Variants of an antibody Fv against a bacterial cytoplasmic protein

Target, a bacterial cytoplasmic protein or one domain of it: MALAEMRMPFGKYQGRLLIDLPERYVVWFANNGFPEGRLGRMLQTVHAIKVNGLEYLFAPLRHGKTGR

Starting Fv, with heavy (HC) and light (LC) chains each numbered sequentially: VH: EVQLVQSGAEVKKPGSSVKVSCKASGGTSSDLDISWVRQAPGQGLEWMGGIITFFEAINYAQKFQGRVTITADESTSTAYMELSSLRSEDTAVYYCARIPGGRHLSLGLLDSWGQGTLVTVSS VL: NFMLTQPHSVSESPGKTVTISCTRSSGSITEYYVYWYQQRPGSAPTTVIYRNDERMSGVPDRFSGSIDSSSNSASLTISGLKTEDEADYYCQSAEGDGLTKVFGGGTKLTVL

Structure prediction before any mutation:
């Protein structure tokens, strides 16, 4: 649930849902280090989801959100 | 080893602005990821903000929000910190410090520090 | 939004062991890593400990870091004190988005 609701708090994609971040953007954190704390743990999970092709599991949780 | 070389000392009047540069050379990373930290005379270290250029991620400490601007020029490997509306309490040594890359590191690390730039604000 | 509290000063004799504490005022010390910096007079800081307990390259193994969740604190321990260890020591941690950094007030170590 938190992954379907948490938005990037800074940077180029500020305001975008974490699960909707481009894979290359998330891979950069994996290669260079994640933020610490909850955001970093969520981004690590998003990275795992994207590299395993599991984004589709979050589509039902996002249908009530705007596509900004 | 990455080396950070900062611009020279400055004397400024209250109400003016200062822009300190931080040029990175050496090392194995092409990204310019920098935190800015200041230290008033006889005082401790105070984080001002930082930049991660790949993400256009710029974060400022609440205390400096609205007065500080952090930028980077990747073509010259130089980061900048500009502090406006200077007051006497802004007299300090200003440091840049590198946020290193690496699969096993976190973005909390500052692994290399510039030599510091003394900014004196007096009338 | 939180503070890291360090003792203002500590002193000890060469060859002895000193411990510098760093207590987090709110939120869990375990949520964010703790980093330790050494600053000699007139010099820029250098990093000695990262990610709670890992030594930077070139730092002697007599420097060690630890976390105590029950006291919500971190510690820097320096054993076998040498006069060259005389410096100011700062802890640092994060909050919020994990990019906002907060330093402790600093501890002046005197080696008598």
């Amino acid at each position: 649930m938190a992954l379907a609701e948490m938005r990037m708090p800074f940077g180029k994609y500020q305001g975008r849902l974490l699960i909707d971040l481009p894979e290359r953007y998330v891979v950069w954190f994996a290669n260079n280090g994640f933020p610490e704390g909850r955001l970093g743990r969520m981004l690590q999970t998003v990275h795992a989801i994207k590299v395993n092709g599991l984004e589709y599991l979050f589509a039902p949780l996002r249908h009530g959100k705007t596509g900004r | 080893e990455v080396q950070l070389v900062q611009s020279g000392a400055e004397v400024k009047k209250p109400g003016s602005s200062v822009k300190v540069s931080c040029k990175a050379s050496g090392g194995t990373s092409s990204d310019l990821d920098i935190s800015w930290v200041r230290q008033a005379p006889g005082q401790g270290l105070e984080w001002m903000g930082g930049i991660i250029t790949f993400f256009e991620a710029i974060n400022y400490a609440q205390k400096f929000q609205g007065r500080v601007t952090i930028t980077a020029d990747e073509s010259t490997s130089t980061a900048y910190m500009e502090l406006s509306s200077l007051r006497s309490e802004d007299t300090a040594v200003y440091y840049c410090a590198r946020i290193p890359g690496g699969r096993h590191l976190s973005l909390g690390l500052l692994d290399s520090w510039g030599q510091g730039t003394l900014v004196t604000v007096s009338s | 939004n939180f503070m890291l509290t360090q003792p203002h000063s500590v002193s000890e004799s060469p060859g002895k062991t000193v411990t510098i504490s760093c207590t987090r005022s709110s939120g869990s010390i375990t949520e964010y890593y703790v980093y330790w910096y050494q600053q000699r007079p007139g010099s820029a800081p250098t990093t000695v400990i990262y990610r709670n307990d890992e030594r930077m390259s070139g730092v002697p193994d007599r420097f060690s870091g630890s976390i105590d969740s029950s006291s919500n604190s971190a510690s820097l321990t320096i054993s076998g004190l040498k006069t060259e260890d005389e410096a100011d020591y700062y802890c640092q941690s994060a909050e919020g988005d994990g990019l906002t950094k907060v330093f402790g007030g600093g501890t002046k170590l005197t080696v008598l």

All structures and binding effects described here are computed rather than measured.

1. The first mutant is LC Y32N/L99H. In the starting Fv, Y32 of CDR-L1 lies against target E36 and G37, and L99 of CDR-L3 against target F10. Once both mutations are in, predicted affinity is lower, and the starting Fv remains the parent sequence. The mutant cannot be placed reliably on the target. Both new side chains are more polar and may supply less nonpolar contact, but their effects cannot be separated.

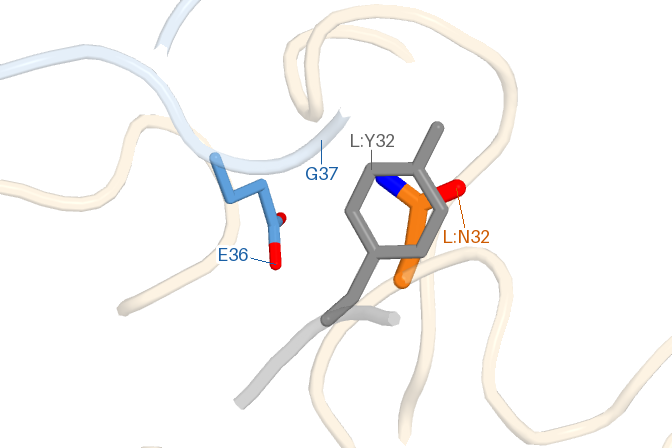
LC Y32N beside target E36 and G37, with the old side chain gray, the new one orange and target residues blue. The close-ups each come from a single predicted structure, whose polar contacts are dashed; some don't hold up in repeat predictions, and the text doesn't count them.

2. LC G98E adds an acidic side chain to a CDR-L3 glycine that grazes target P35 and E36. With it, the binder is expected to bind less avidly, and the parent sequence stands. The new contacts are uncertain, though glutamate could crowd the target loop or be repelled by its E36.

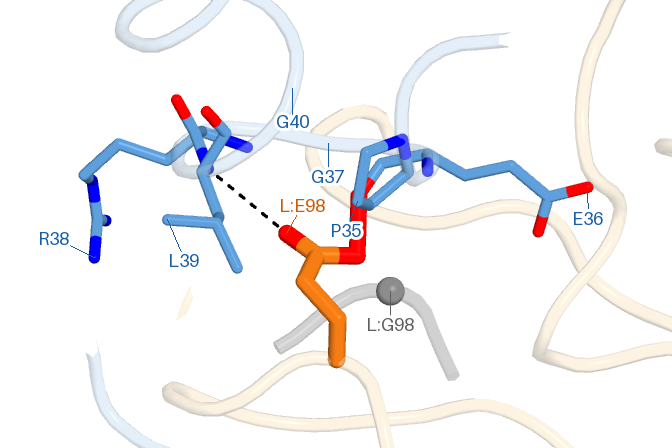
LC G98E and the target segment from P35 to G40.

3. LC Y32H alone replaces the tyrosine that rests on target E36 and G37. It makes computed binding weaker and is not kept. No dependable model of the complex emerges. The smaller, more polar imidazole plausibly covers this stretch of loop less well than a six-membered ring.

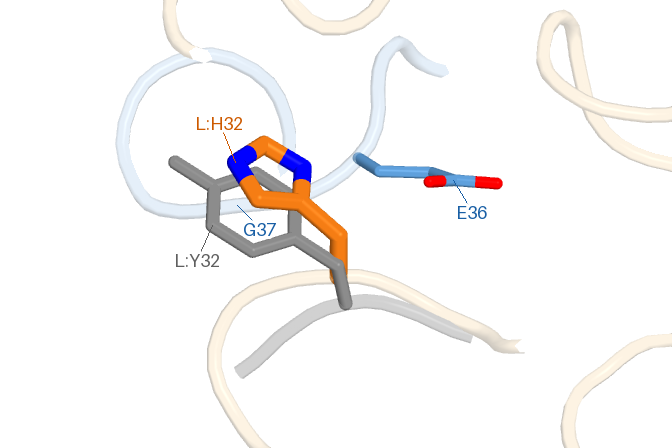
LC Y32H with target E36 and G37.

4. This mutant is HC L107I/LC Y35K. L107 of CDR-H3 nestles among target W28, F29, G33, F34 and P35, sharing a backbone hydrogen bond with F34, while Y35 of CDR-L1 touches and hydrogen-bonds to target E36. The mutant's predicted engagement with the target fades, and both mutations are dropped. Its binding geometry is unresolved. A β-branched isoleucine may fit the leucine's site poorly, or a flexible lysine may fail to replace the ring despite a charge complementary to E36.

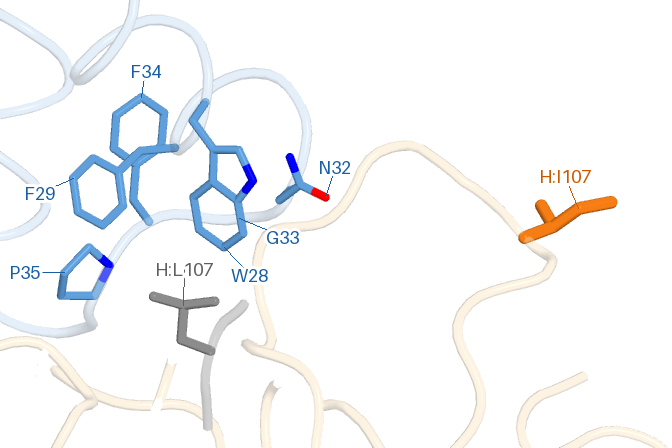
HC L107I, overlaid on the parent sequence's pose, among target W28, F29 and N32 to P35.

5. LC E31D/Y32N changes adjacent CDR-L1 residues. LC E31 contacts target G37, hydrogen-bonds to the R38 backbone and forms a salt bridge with R41, and LC Y32 covers target E36 and G37. With the pair in place, modelled affinity is lower, so the parent sequence is unchanged. Without a trustworthy structure, the cause could be the shorter reach of aspartate, the missing ring, or both.

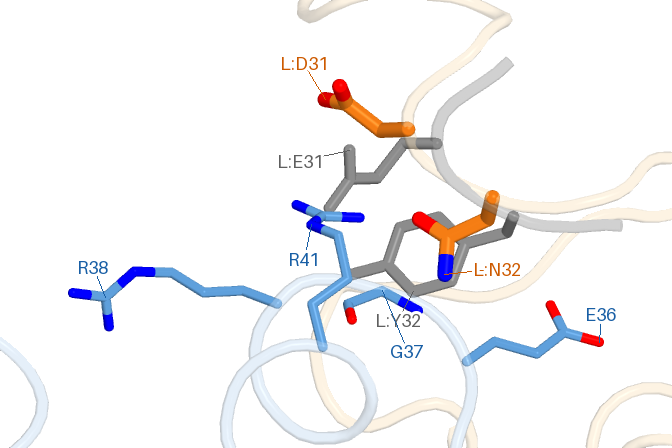
LC E31D/Y32N near target E36, G37, R38 and R41.

6. HC G101S/G102I replaces two CDR-H3 glycines, the first just brushing target N32 and the second target N31, N32 and G33. The binder is predicted to hold the target less avidly, and the glycines stay. The mutant's contacts cannot be assigned. Added side chains may crowd the target or restrict backbone conformations that the loop needs.

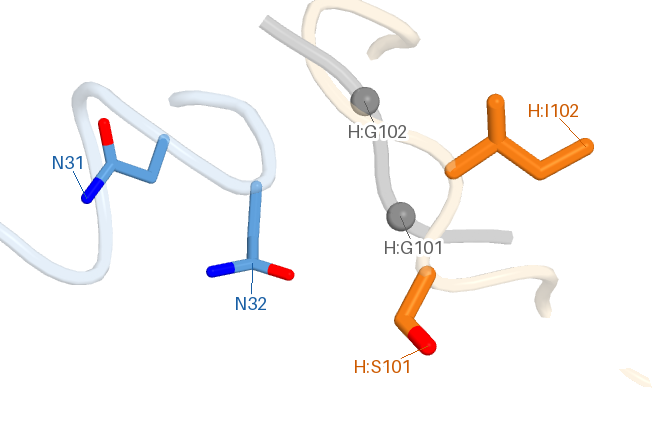
HC G101S/G102I next to target N31 and N32.

7. HC D33E lengthens a CDR-H1 side chain that scarcely reaches target W28. It makes predicted binding stronger, and this mutant becomes the parent sequence. HC E33 now lies against W28, and HC F55 gains a contact with target F10. Since the charge is the same, the likely benefit is the extra methylene, which lets the side chain meet the indole.

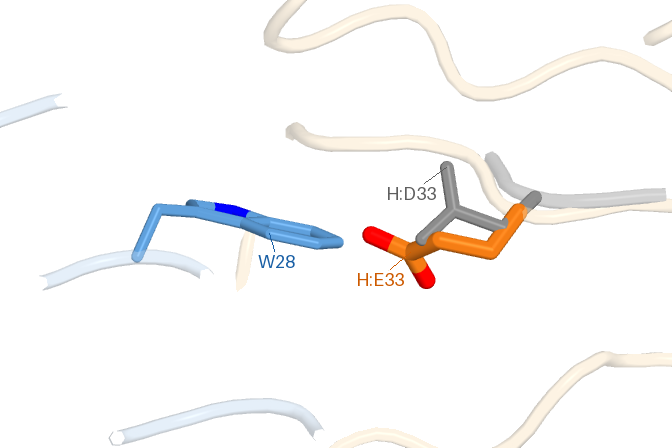
HC D33E and target W28.

8. LC Y32N/L99Y replaces the ring over target E36 and G37 and the leucine on target F10. Computed engagement fades sharply, and the mutant is set aside. It has no reliable bound structure. Loss of the CDR-L1 ring may combine with excess bulk near F10, but neither mutation is tested alone.

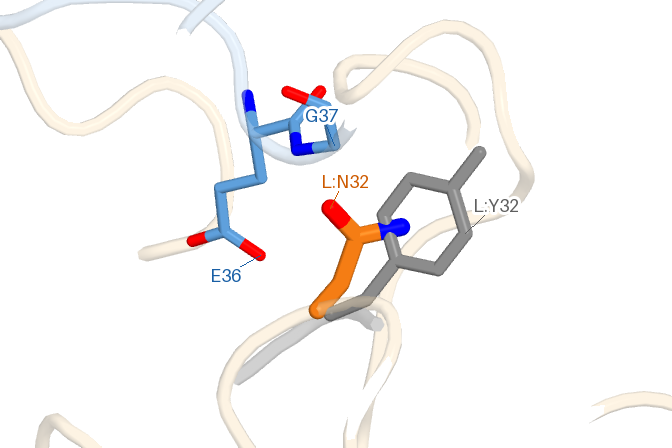
LC Y32N, superposed on the parent sequence's pose, with target E36 and G37.

9. LC D97Y exchanges a CDR-L3 aspartate that contacts target F10 for an aromatic residue. Once it is in the sequence, expected affinity is lower, and aspartate is retained. The modelled placement is too uncertain to show why.

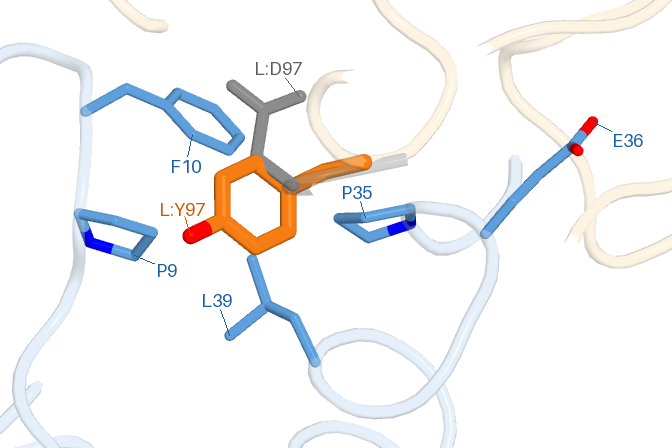
LC D97Y amid target P9, F10, P35, E36 and L39.

10. HC E33K/LC Y32F reverses the charge of the residue on target W28 and removes the hydroxyl from the ring on target E36 and G37. With both, the binder is predicted to bind more avidly, giving a new parent sequence. HC K33 and LC F32 keep those contacts, and HC G102 gains a backbone hydrogen bond with target N32. Neither mutation can be credited alone. Glutamate and lysine both offer a longer aliphatic stem than aspartate, suggesting that reach matters more than negative charge at HC 33, while the LC 32 hydroxyl appears dispensable.

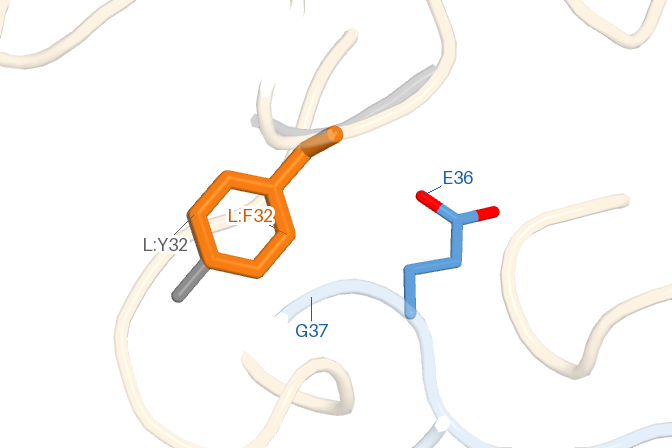
LC Y32F against target E36 and G37.

11. HC G108N alters a CDR-H3 glycine whose backbone hydrogen-bonds to target E36. It makes essentially no difference to computed binding and is not adopted. The asparagine leans on E36 without that hydrogen bond, while HC A57 loses its contact with target F10 and LC Y35 its close packing with E36. Gains and losses may cancel.

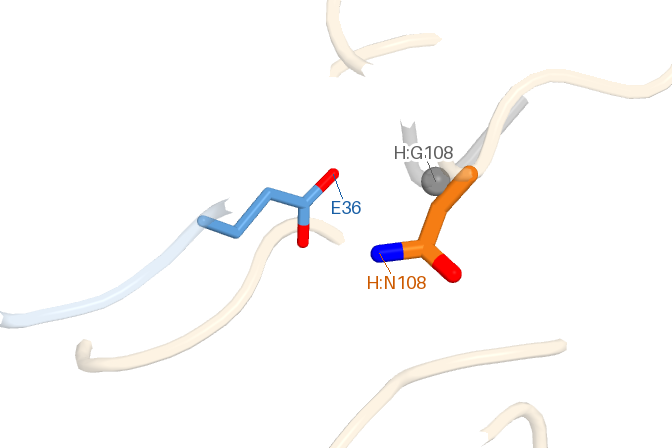
HC G108N beside target E36.

12. HC F54W/G108N pairs the same glycine mutation with enlargement of a CDR-H2 ring that sits on target Y25 and W28. Predicted engagement remains about steady, and the parent sequence stands. HC W54 meets the same two residues, so the larger ring seems to add little. HC N108 now both touches and hydrogen-bonds to target E36, perhaps offset by LC Y35 again losing its packing there.

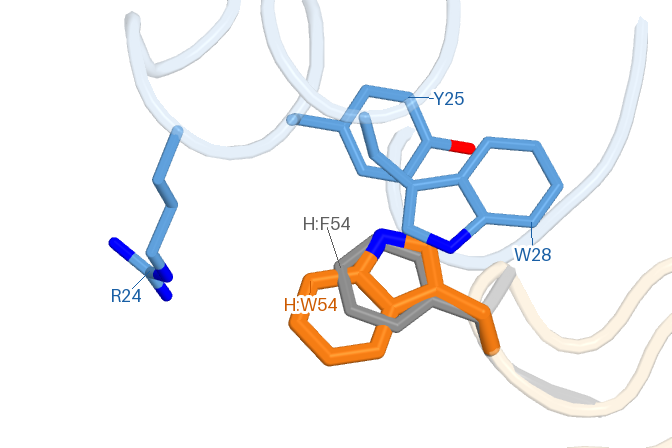
HC F54W with target R24, Y25 and W28.

13. This mutant is HC F55L/L105S. F55 of CDR-H2 contacts target Y25, W28 and F29 and shares a backbone hydrogen bond with target K12, whereas L105 of CDR-H3 only skims target N32, G33 and F34. Once both mutations are in, predicted affinity is much higher, and the mutant becomes the parent sequence. HC L55 keeps those interactions and adds a hydrogen bond from its backbone to target Y25. HC S105 remains peripheral, and HC G102 loses its bond to target N32. Leucine may seat CDR-H2 better against the aromatic cluster, and serine may suit a position with little to bury, but their shares are unknown.

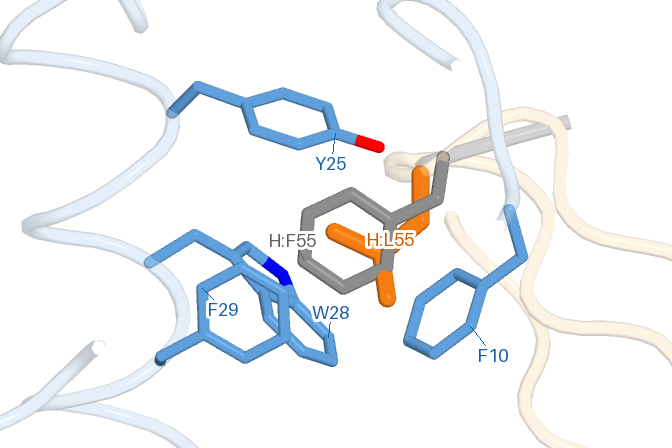
HC F55L among target F10, Y25, W28 and F29.

14. HC G108N/LC D97Y changes the glycine, now only marginally in contact with target E36, and the aspartate on target F10. The binder is expected to bind much as before, and neither mutation is kept. HC N108 touches and hydrogen-bonds to E36, and LC Y97 spreads over target P9, F10 and L39. HC F54 gains target R24, while HC A57 loses F10. The contacts do not explain why LC D97Y is tolerated here but not in mutant 9, which differs in background and lacks HC G108N.

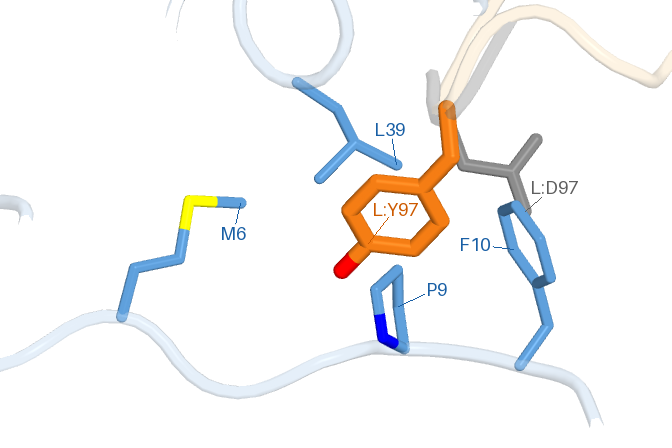
LC D97Y near target M6, P9, F10 and L39.

15. HC L107T/LC F32N puts smaller polar residues in place of the leucine among target W28, F29, G33, F34 and P35 and the ring on target E36 and G37. The pair makes modelled binding weaker, and the parent sequence is retained. HC T107 merely grazes G33 and P35, and LC N32 hardly reaches E36. HC A57 also loses target F10. A new contact from HC F54 to target R24 and a backbone hydrogen bond from HC G102 to target G33 apparently cannot make up for the lost packing.

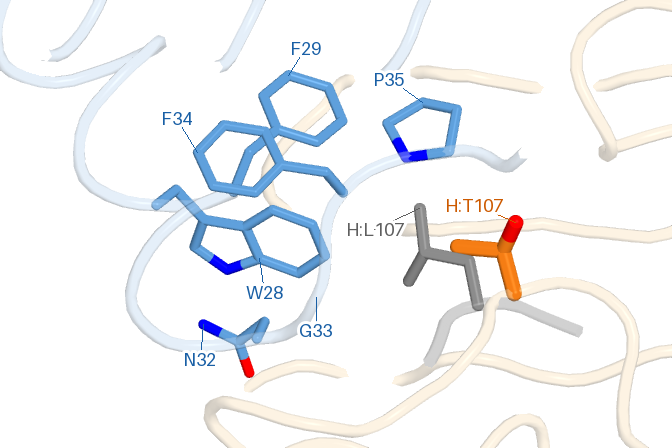
HC L107T with target W28, F29 and N32 to P35.

The best design overall is mutant 13, which carries HC D33K/F55L/L105S and LC Y32F and is predicted to bind far more strongly than the starting Fv. Its sequence is: VH: EVQLVQSGAEVKKPGSSVKVSCKASGGTSSDLKISWVRQAPGQGLEWMGGIITFLEAINYAQKFQGRVTITADESTSTAYMELSSLRSEDTAVYYCARIPGGRHSSLGLLDSWGQGTLVTVSS VL: NFMLTQPHSVSESPGKTVTISCTRSSGSITEFYVYWYQQRPGSAPTTVIYRNDERMSGVPDRFSGSIDSSSNSASLTISGLKTEDEADYYCQSAEGDGLTKVFGGGTKLTVL

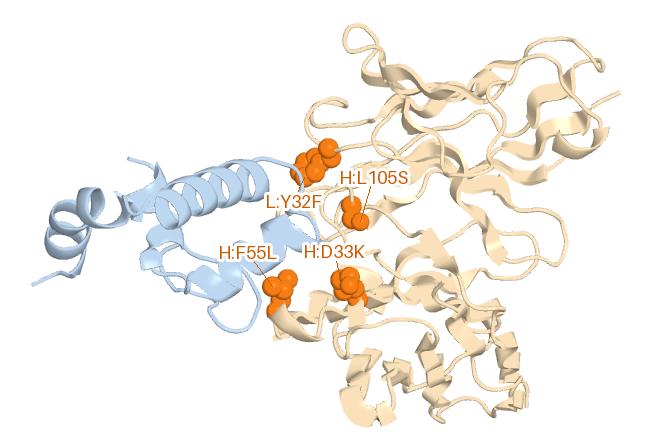
The final complex, with the target pale blue, the binder pale orange and side chains that differ from the start as orange spheres.

The final interface is modelled with confidence, and the predictions favor nonpolar cover for the target's helical Y25, W28 and F29. HC I52, F54, L55 and L107 supply it, helped by a long side chain at HC 33 and a hydrogen bond from HC D31 to W28. Fit appears to count for more than size: the mutant with tryptophan at HC 54 gains nothing, whereas leucine at HC 55, together with serine at HC 105, gives the largest predicted gain. Nearby, target K12 bonds to the HC L55 backbone and forms a salt bridge with HC E56, and target F10 meets HC A57, LC D97 and LC L99.

Around target E36 and G37, the predictions favor a six-membered aromatic ring at LC 32 and hydrogen bonds to E36 from HC S106, LC Y35 and the LC Y33 backbone, with glutamate at LC 31 reaching target R38 and R41. They also favor keeping the glycine pair at HC 101 and 102, where the backbones of HC G102 and R103 bond to target N31. They disfavor histidine at LC 32 and glutamate at LC 98 and, on the evidence of paired mutations only, asparagine at LC 32 and the tested replacements of HC L107 and LC E31, Y35 and L99. Larger side chains at HC 108 and LC 97 can add contacts but bring no predicted gain in affinity.